# Reviewing mutations in an antibody Fv against an Enterococcus Rep protein

The target is the Initiator Rep protein domain-containing protein from Enterococcus.

Target sequence: MRKIVANPIELRDAIRCEKKEIALTSGFANMMRPFAEFQKRTKKEMSINEVTEAVDLPASVVLAFDSKTMDKLFKTYQVVVNEDTAKGVELEYVHV

Starting Fv, numbered sequentially along each chain: VH: EVQLVESGGGLVQPGGSLRLSCAASGFTFEYASIHWVRQAPGKGLEWVAYINIYKGSTDYADSVKGRFTISADTSKNTAYLQMNSLRAEDTAVYYCARLQVFQNGIISYAFLYWGQGTLVTVSS VL: DIQMTQSPSSLSASVGDRVTITCRASQDISKFLAWYQQKPGKAPKLLIYSADNLESGVPSRFSGSGSGTDFTLTISSLQPEDFATYYCQQIFNRPYTFGQGTKVEIK

Backbone model:
């Protein structure tokens, strides 16, 4: 079942529940885009501090997550970035 | 082990220029952010500037904006602070520092790592 | 910019005294506050992060409290090595401003 999330708290909860497929609404997807793009490019063995430092996420995102949950997103999900749109950026995370 | 070592401080006349270096080791420099914090003699700490090396983005305190430029060279693991149009009030010990987003799994953003500092004196 | 006001600017205390230093932010900064100790000629050393979390290797006599705009650093039993200047810093928004500092002198 695909879970649609619109904010950092909903995303955190979906990750903690290990939802198989998570889709982000367009506005929220823009917030997460730097993390998603970094995730596609980099090795999964980086420390979460290295990741979060490089990505420079908004404090509202980092505040909603603990490091364990953010690490789980980075290491156990694959990201699909949907670039075709008049609708803006779309992001989907799929549990691996 | 994380290390930050500043260099390039010295005596300079008002209106002059000076370039500080922050040599870094013990972490992946290309993914890091480097901050500069200064302290005038007998005074408190003042945040000055930062660079996100991965994104190349920078930000500056109003007191130095337009006069100071921060940059980084990933081939040398070194950040630089170019200081132009120096004024007497820029006299300070300049520290480079690095924050850490998480400490023991908890959000922090505190400056855990500091260099030893380098003194800049702006005097006639 | 967020202004940070520390109180007092300086204090004298005896070994064994309980010392309290306060820090007030000009706006709500949640728990995005750190405390540093600085000894003459040295770089600042992190004591407390996220308002109330003790950094590794920092003695348990140090503690922090507060959220929002009002924060406190407490030294429960002052030791000779605690002679230093203490700074708070907000890390909520850039520029990451510091309090003006509190100099602790031991009698």
């Amino acid at each position: 079942m695909r879970k649609i999330v619109a904010n950092p708290i909903e995303l955190r909860d979906a990750i903690r529940c290990e939802k198989k497929e998570i889709a982000l609404t367009s506005g929220f997807a823009n917030m997460m885009r730097p993390f998603a793009e970094f995730q596609k490019r980099t090795k999964k063995e980086m420390s979460i501090n290295e990741v979060t430092e490089a990505v420079d996420l908004p404090a509202s995102v980092v505040l909603a997550f603990d490091s364990k949950t953010m690490d789980k997103l980075f290491k156990t999900y694959q990201v699909v970035v949907n670039e075709d749109t008049a609708k803006g950026v779309e992001l989907e995370y799929v549990h691996v | 082990e994380v290390q930050l070592v500043e260099s390039g401080g010295g005596l300079v006349q008002p209106g002059g220029s000076l370039r500080l270096s922050c040599a870094a080791s013990g972490f992946t420099f290309e993914y890091a952010s480097i901050h500069w914090v200064r302290q005038a003699p007998g005074k408190g700490l003042e945040w000055v500037a930062y660079i996100n090396i991965y994104k190349g983005s920078t930000d500056y305190a109003d007191s130095v904006k337009g006069r100071f430029t921060i940059s980084a060279d990933t081939s040398k693991n070194t950040a630089y602070l170019q200081m132009n149009s120096l004024r007497a009030e820029d006299t300070a010990v300049y520290y480079c520092a690095r924050l850490q987003v998480f400490q023991n799994g908890i959000i922090s953003y505190a400056f855990l790592y500091w260099g030893q500092g380098t003194l800049v004196t702006v005097s006639s | 910019d967020i202004q940070m006001t520390q109180s007092p600017s300086s204090l004298s205390a005896s070994v064994g005294d309980r010392v309290t230093i306060t820090c007030r932010a000009s706006q709500d900064i949640s728990k995005f506050l750190a405390w540093y100790q600085q000894k003459p000629g040295k770089a600042p050393k992190l004591l407390i992060y996220s308002a109330d979390n003790l950094e590794s290797g920092v003695p348990s006599r140090f503690s922090g409290s507060g959220s929002g705009t009002d924060f406190t650093l407490t030294i429960s039993s002052l030791q000779p090595e605690d002679f230093a200047t203490y700074y708070c810093q907000q890390i909520f928004n850039r520029p990451y401003t510091f309090g003006q500092g509190t100099k602790v002198e031991i009698k």

All structures and binding effects described here are model predictions, not experimental findings.

## Heavy N52Y + heavy Q100Y

As a result of heavy N52Y + heavy Q100Y, much of the predicted affinity is lost. In the starting design, heavy N52 in CDR-H2 hydrogen-bonds to the backbone of target E53 and A54, while heavy Q100 in CDR-H3 rests against target N49. The mutant cannot be placed reliably on the target. Tyrosine may be too long to reproduce the asparagine's close backbone bonds, though either mutation could contribute. The starting design remains the running best.

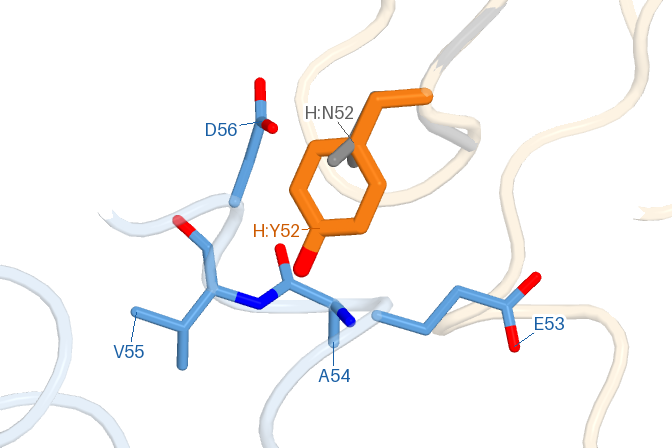
Heavy N52Y is laid onto the earlier design's pose near target E53, A54, V55 and D56, with the old side chain gray, the new one orange and target residues blue. The close-ups each come from a single predicted structure, whose polar contacts are dashed; some don't hold up in repeat predictions, and the text doesn't count them.

## Heavy N52Y + heavy Q103D

In mutant heavy N52Y + heavy Q103D, predicted binding is sharply diminished. Heavy Q103 in CDR-H3 has no stable target contact to lose, yet again no dependable binding mode emerges. Suspicion falls on the shared heavy N52Y, although it is not tested alone. Neither mutation is kept.

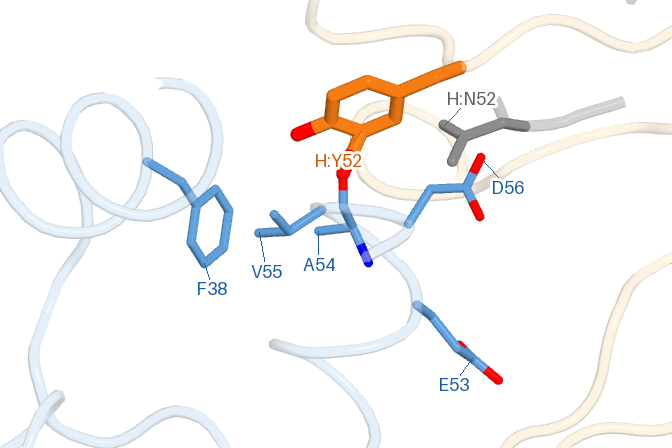
Heavy N52Y is shown with target F38 and E53 through D56.

## Heavy L99P + heavy Q100G

Within CDR-H3, the heavy L99P + heavy Q100G change increases predicted affinity. Heavy P99 only grazes target E53, as the leucine does, and heavy G100 gives up the glutamine's contact with target N49.

The gains appear elsewhere: heavy T28 and Y31 now lie against target E50, and heavy V101 against target E53. Meanwhile, heavy Y31 leaves target F38, and backbone hydrogen bonds disappear between heavy N52 and target E53 and between heavy V101 and target N49. Proline restricts a backbone and glycine frees it, so together they may let the loop settle more favorably. This mutant becomes the running best.

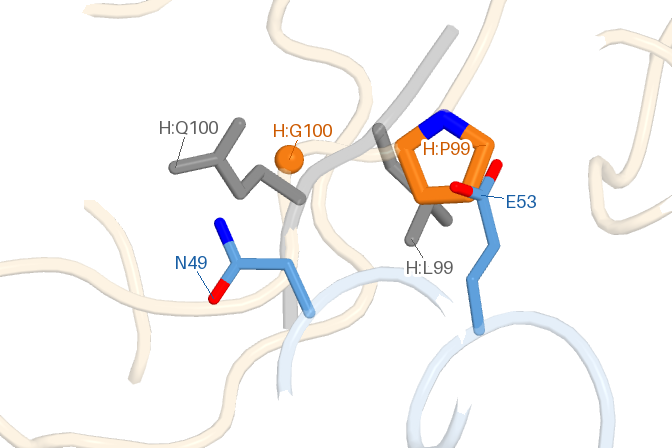
Heavy L99P + heavy Q100G is shown with target N49 and E53.

## Heavy Y54M + heavy V101T

The heavy Y54M + heavy V101T change seems to hurt modelled binding badly. In the running best, heavy Y54 in CDR-H2 covers target F38 and A54, and heavy V101 sits against target T52 and E53. Methionine removes an aromatic ring, while threonine puts a hydroxyl in place of a methyl group. Either could weaken nonpolar packing, but there is no trustworthy mutant structure to tell. The pair is dropped.

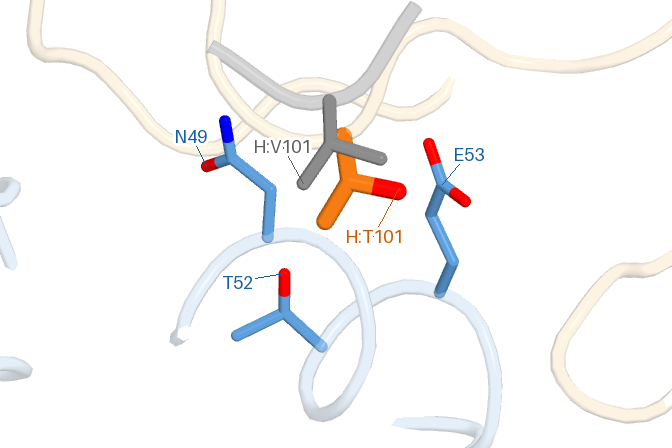
Heavy V101T appears beside target N49, T52 and E53.

## Heavy T28R + heavy Y54I

As a result of heavy T28R + heavy Y54I, predicted affinity is essentially neither gained nor lost. In CDR-H1, heavy R28 replaces the threonine's hydrogen bond to target E50 with a salt bridge and also bonds to the backbone of target E45. Heavy I54 keeps the contacts with target F38 and A54. The new polar bonds may be worth little, or may offset a cost of losing the ring. The running best is unchanged.

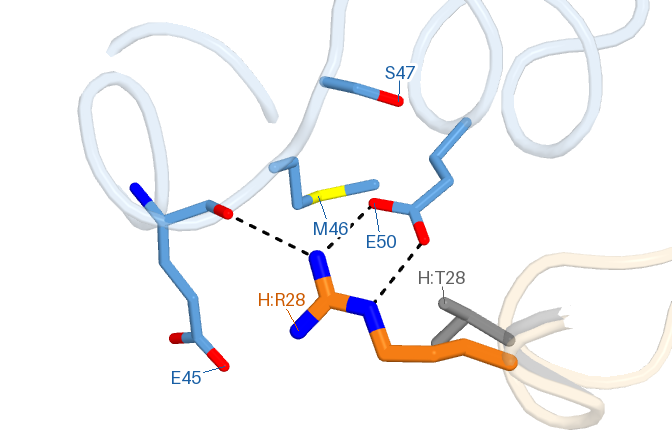
Heavy T28R is shown with target E45, M46, S47 and E50.

## Heavy A32Y + heavy Y109R

In mutant heavy A32Y + heavy Y109R, computed binding is greatly diminished. Heavy Y109 in CDR-H3 bonds to the backbone of target T52 and L57 and nestles against target T52, D56 and V62. Arginine retains only the bond to target L57 and leans on target A59 instead.

Heavy Y32 presses against target E50 and E53, whereas alanine scarcely reaches the latter. Despite some new contacts nearby, the salt bridge from heavy R98 to target E53 disappears, as does the bond from heavy K55 to target V55. Crowding by one ring and loss of the other are both plausible costs. Neither mutation carries forward.

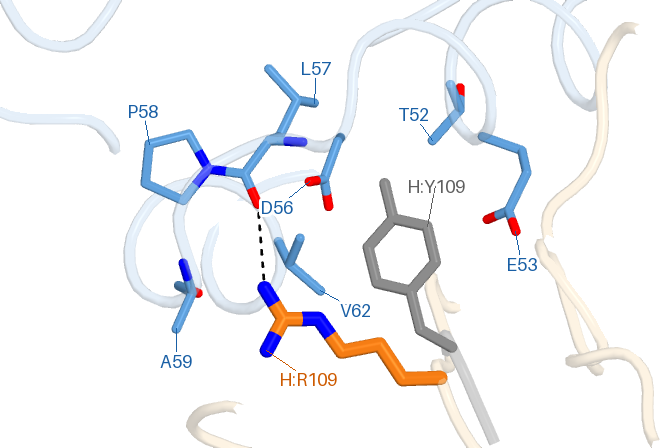
Heavy Y109R is shown among target T52, D56, L57, A59 and V62.

## Heavy Y31D + heavy F102Y

The heavy Y31D + heavy F102Y change steeply decreases the binder's predicted affinity. In the running best, heavy Y31 lies against target M46, E50 and A54, and heavy F102 fits among target I48, N49, T52, S67 and M70. Aspartate would bring a negative charge near target E50, and tyrosine would add a hydroxyl to a partly nonpolar site. Both explanations are inferences, since the mutant's placement is uncertain. The running best stands.

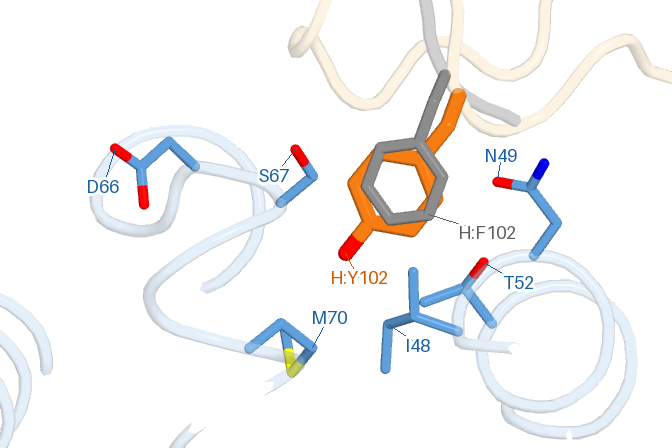
Heavy F102Y appears with target I48, N49, T52, S67 and M70.

## Heavy Y31H + heavy I107Y

The heavy Y31H + heavy I107Y change seems to do severe harm to predicted binding. Histidine offers a smaller, more polar ring to the patch around target M46. Heavy I107 in CDR-H3 contacts target V62 and F65, where tyrosine may be too bulky. No convincing complex is available to separate these effects, and both mutations are discarded.

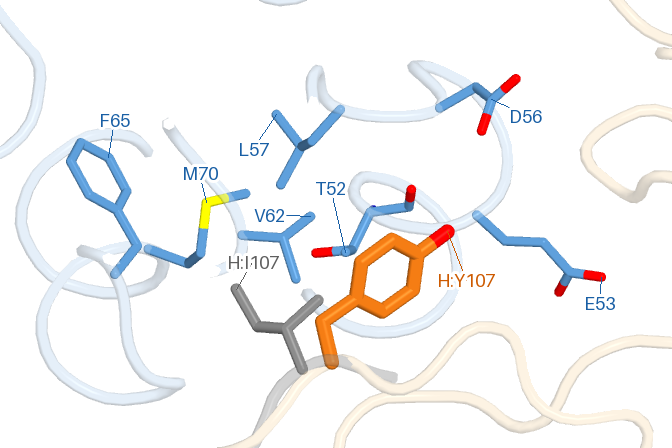
Heavy I107Y is laid onto the earlier design's pose near target L57, V62 and F65.

## Heavy F102Y + heavy Y109Q

As a result of heavy F102Y + heavy Y109Q, a large share of the expected affinity is lost. Both original rings touch target T52, and glutamine probably cannot match the broad surface and backbone bonding of heavy Y109. The mutant has no well-defined position on the target. Heavy F102Y again accompanies a steep decline, without its own effect being isolated. The running best is retained.

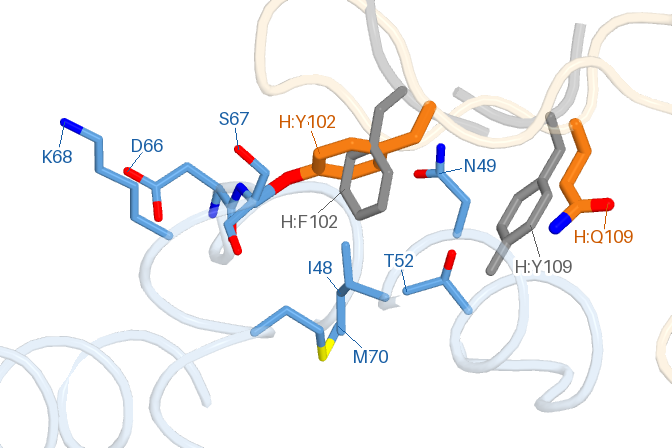
Heavy F102Y + heavy Y109Q is shown with target I48, N49, T52, S67 and M70.

## Heavy S33N + heavy Y54R

In mutant heavy S33N + heavy Y54R, modelled binding is severely diminished. Heavy S33 in CDR-H1 makes a backbone hydrogen bond with target E53, a close approach that a larger residue might disturb. Heavy R54 would bring positive charge to the nonpolar patch at target F38 and A54. The mutant's contacts cannot be assigned with confidence, and the pair is set aside.

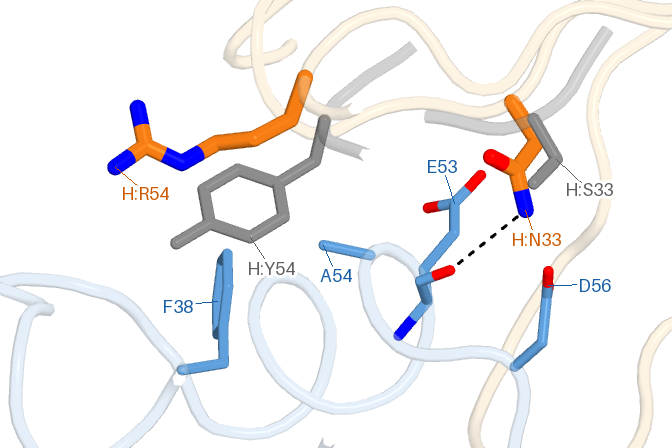
Heavy S33N + heavy Y54R appears with target F38, E53, A54 and D56.

## Heavy Y54H + heavy I107L

Within the binder, the heavy Y54H + heavy I107L change greatly decreases computed affinity. Histidine is a less hydrophobic partner for target F38. Leucine preserves the size of heavy I107 but branches differently, which could matter against target V62 and F65. With no reliable mutant complex, the contacts do not explain the size of the loss. Neither mutation is kept.

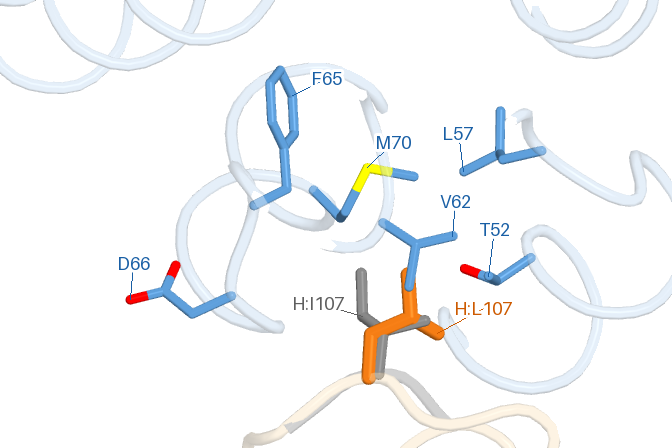
Heavy I107L is shown among target L57, V62, F65 and D66.

## Heavy G105N + heavy I107H

The heavy G105N + heavy I107H change seems to hurt a great deal in the prediction. Heavy G105 shares a backbone-to-backbone hydrogen bond with target S67, possibly using a turn that glycine adopts most easily. Histidine also makes heavy position 107 more polar opposite target V62 and F65. The mutant finds no clear binding mode, and the running best stays.

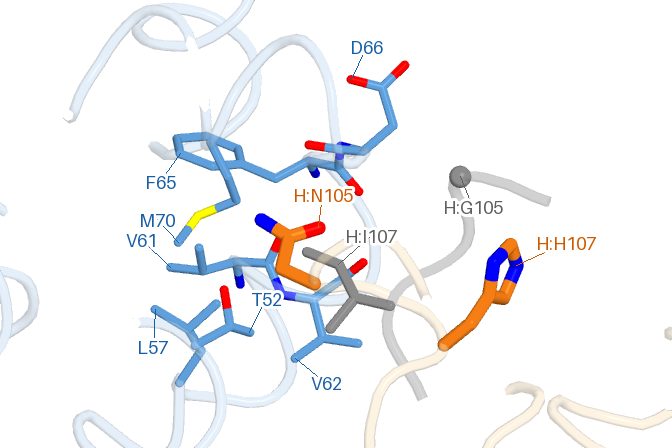
Heavy G105N + heavy I107H is laid onto the earlier design's pose near target V62, F65, D66 and M70.

## Heavy P99L + heavy G105R

As a result of heavy P99L + heavy G105R, predicted affinity falls steeply. Leucine returns to a position that only brushes target E53, while arginine replaces the glycine bonded to target S67. Both could reshape CDR-H3, but the mutant's geometry is unresolved, and the pairing prevents a verdict on proline alone. The running best keeps heavy P99 and G105.

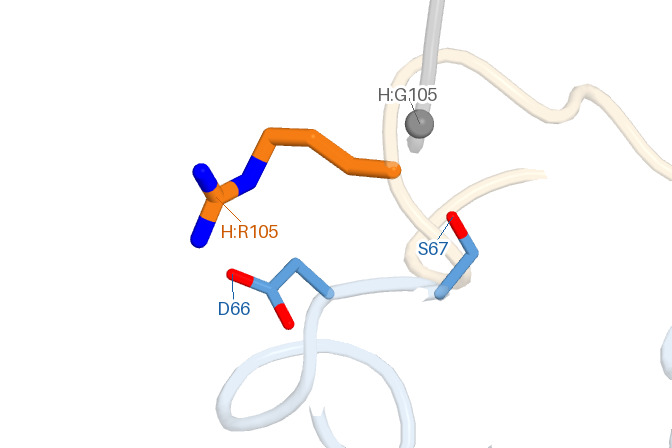
Heavy G105R appears beside target D66 and S67.

## Heavy Y54N + light S30W

In mutant heavy Y54N + light S30W, predicted binding is diminished. Heavy N54 still touches target F38 and A54 and adds a hydrogen bond to the latter's backbone. Light W30 in CDR-L1 rests on target L63, which serine hardly reaches. Heavy Y31 regains target F38, but heavy Y109 loses target V62. The additions apparently fail to compensate for that loss or for the smaller side chain at heavy position 54. The pair is dropped.

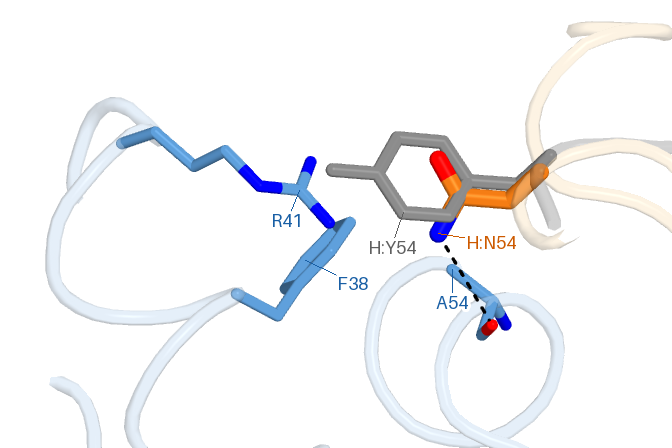
Heavy Y54N is shown with target F38, R41 and A54.

## Heavy K55Q + light F92L

The heavy K55Q + light F92L change increases the binder's predicted affinity. Heavy K55 in CDR-H2 lies against target V55 and bonds to its backbone. Glutamine gives up that packing but bonds to the backbone of both target A54 and V55. Its amide can donate and accept hydrogen bonds, which may suit this exposed helix end. Light position 92 in CDR-L3 only skims target A59 before and after, though a contribution cannot be excluded. Both mutations join the running best.

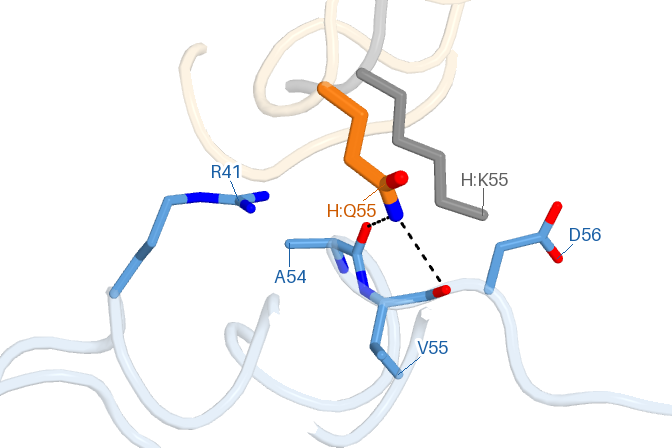
Heavy K55Q is shown with target R41, A54, V55 and D56.

## Heavy N52Y + light S30Y

The heavy N52Y + light S30Y change seems to hurt predicted binding severely. Heavy Y52 exchanges the asparagine's bond to the backbone of target A54 for packing against target E53, V55 and D56. Heavy Y54 loses target A54, and heavy Q55 shifts its backbone bonding from target A54 and V55 to D56. Light Y30 gains contact with target L63. Consistent with the earlier heavy N52Y mutants, the ring appears to disrupt how CDR-H2 holds the helix end. Neither mutation is kept.

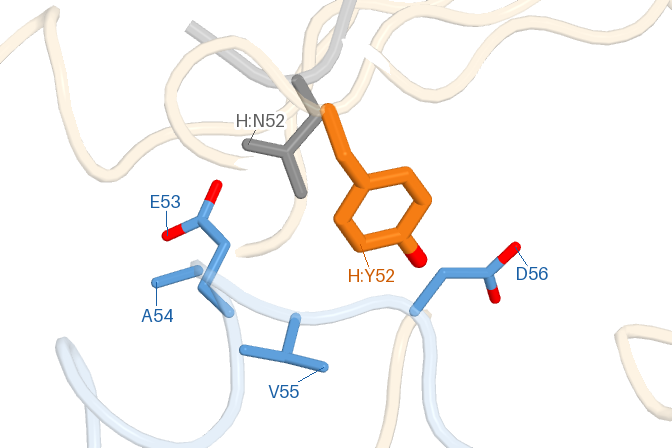
Heavy N52Y appears with target E53, A54, V55 and D56.

## Heavy L99P + heavy Q100G + heavy K55Q + light F92L

The best design overall carries these mutations and is predicted to bind far better than the starting Fv, with moderate confidence in its modelled interface.

Final Fv: VH: EVQLVESGGGLVQPGGSLRLSCAASGFTFEYASIHWVRQAPGKGLEWVAYINIYQGSTDYADSVKGRFTISADTSKNTAYLQMNSLRAEDTAVYYCARPGVFQNGIISYAFLYWGQGTLVTVSS VL: DIQMTQSPSSLSASVGDRVTITCRASQDISKFLAWYQQKPGKAPKLLIYSADNLESGVPSRFSGSGSGTDFTLTISSLQPEDFATYYCQQILNRPYTFGQGTKVEIK

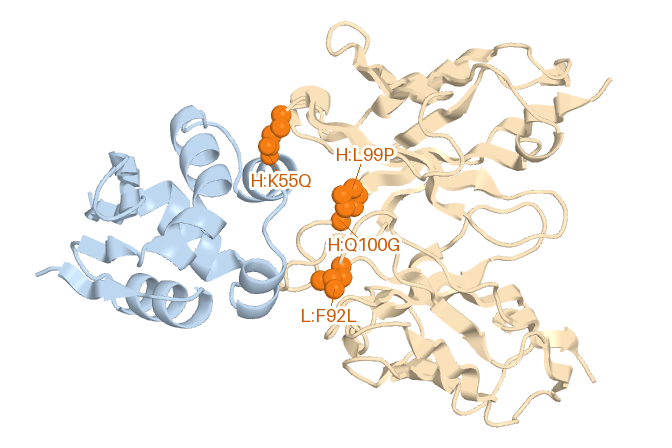
The whole final complex shows the target in pale blue, the binder in pale orange and the side chains that differ from the start as orange spheres.

## What this target wants from a binder

The predictions favor a CDR-H3 with closely fitted hydrophobic side chains: heavy V101 against target T52, heavy F102 by target I48 and M70, and heavy I107 and Y109 around target L57 and V62. Heavy Y109 also bonds to the target backbone, as does heavy G105, while heavy P99 with G100 probably shapes the loop. Light F32 extends the nonpolar surface to target L63.

Around target A54 and V55, they favor amides at heavy positions 52 and 55 that bond to the backbone, flanked by heavy Y31 on target M46 and heavy Y54 on target F38. Isoleucine is tolerated at heavy position 54, at least alongside heavy T28R. The target's acidic residues find polar partners: heavy T28 for E50, heavy R98 for E53, and heavy Y50 and light R94 for D56.

The predictions argue most consistently against heavy N52Y. They also discourage bulk at heavy position 32, polar replacements at heavy positions 31 and 54, and even conservative changes at heavy F102 and I107, as well as replacing heavy G105 or Y109. Each caution rests on paired mutations. Added contacts are not enough to raise predicted affinity when they come at the expense of the CDR-H2 backbone bonds to target A54 and V55 or the packing of heavy Y109.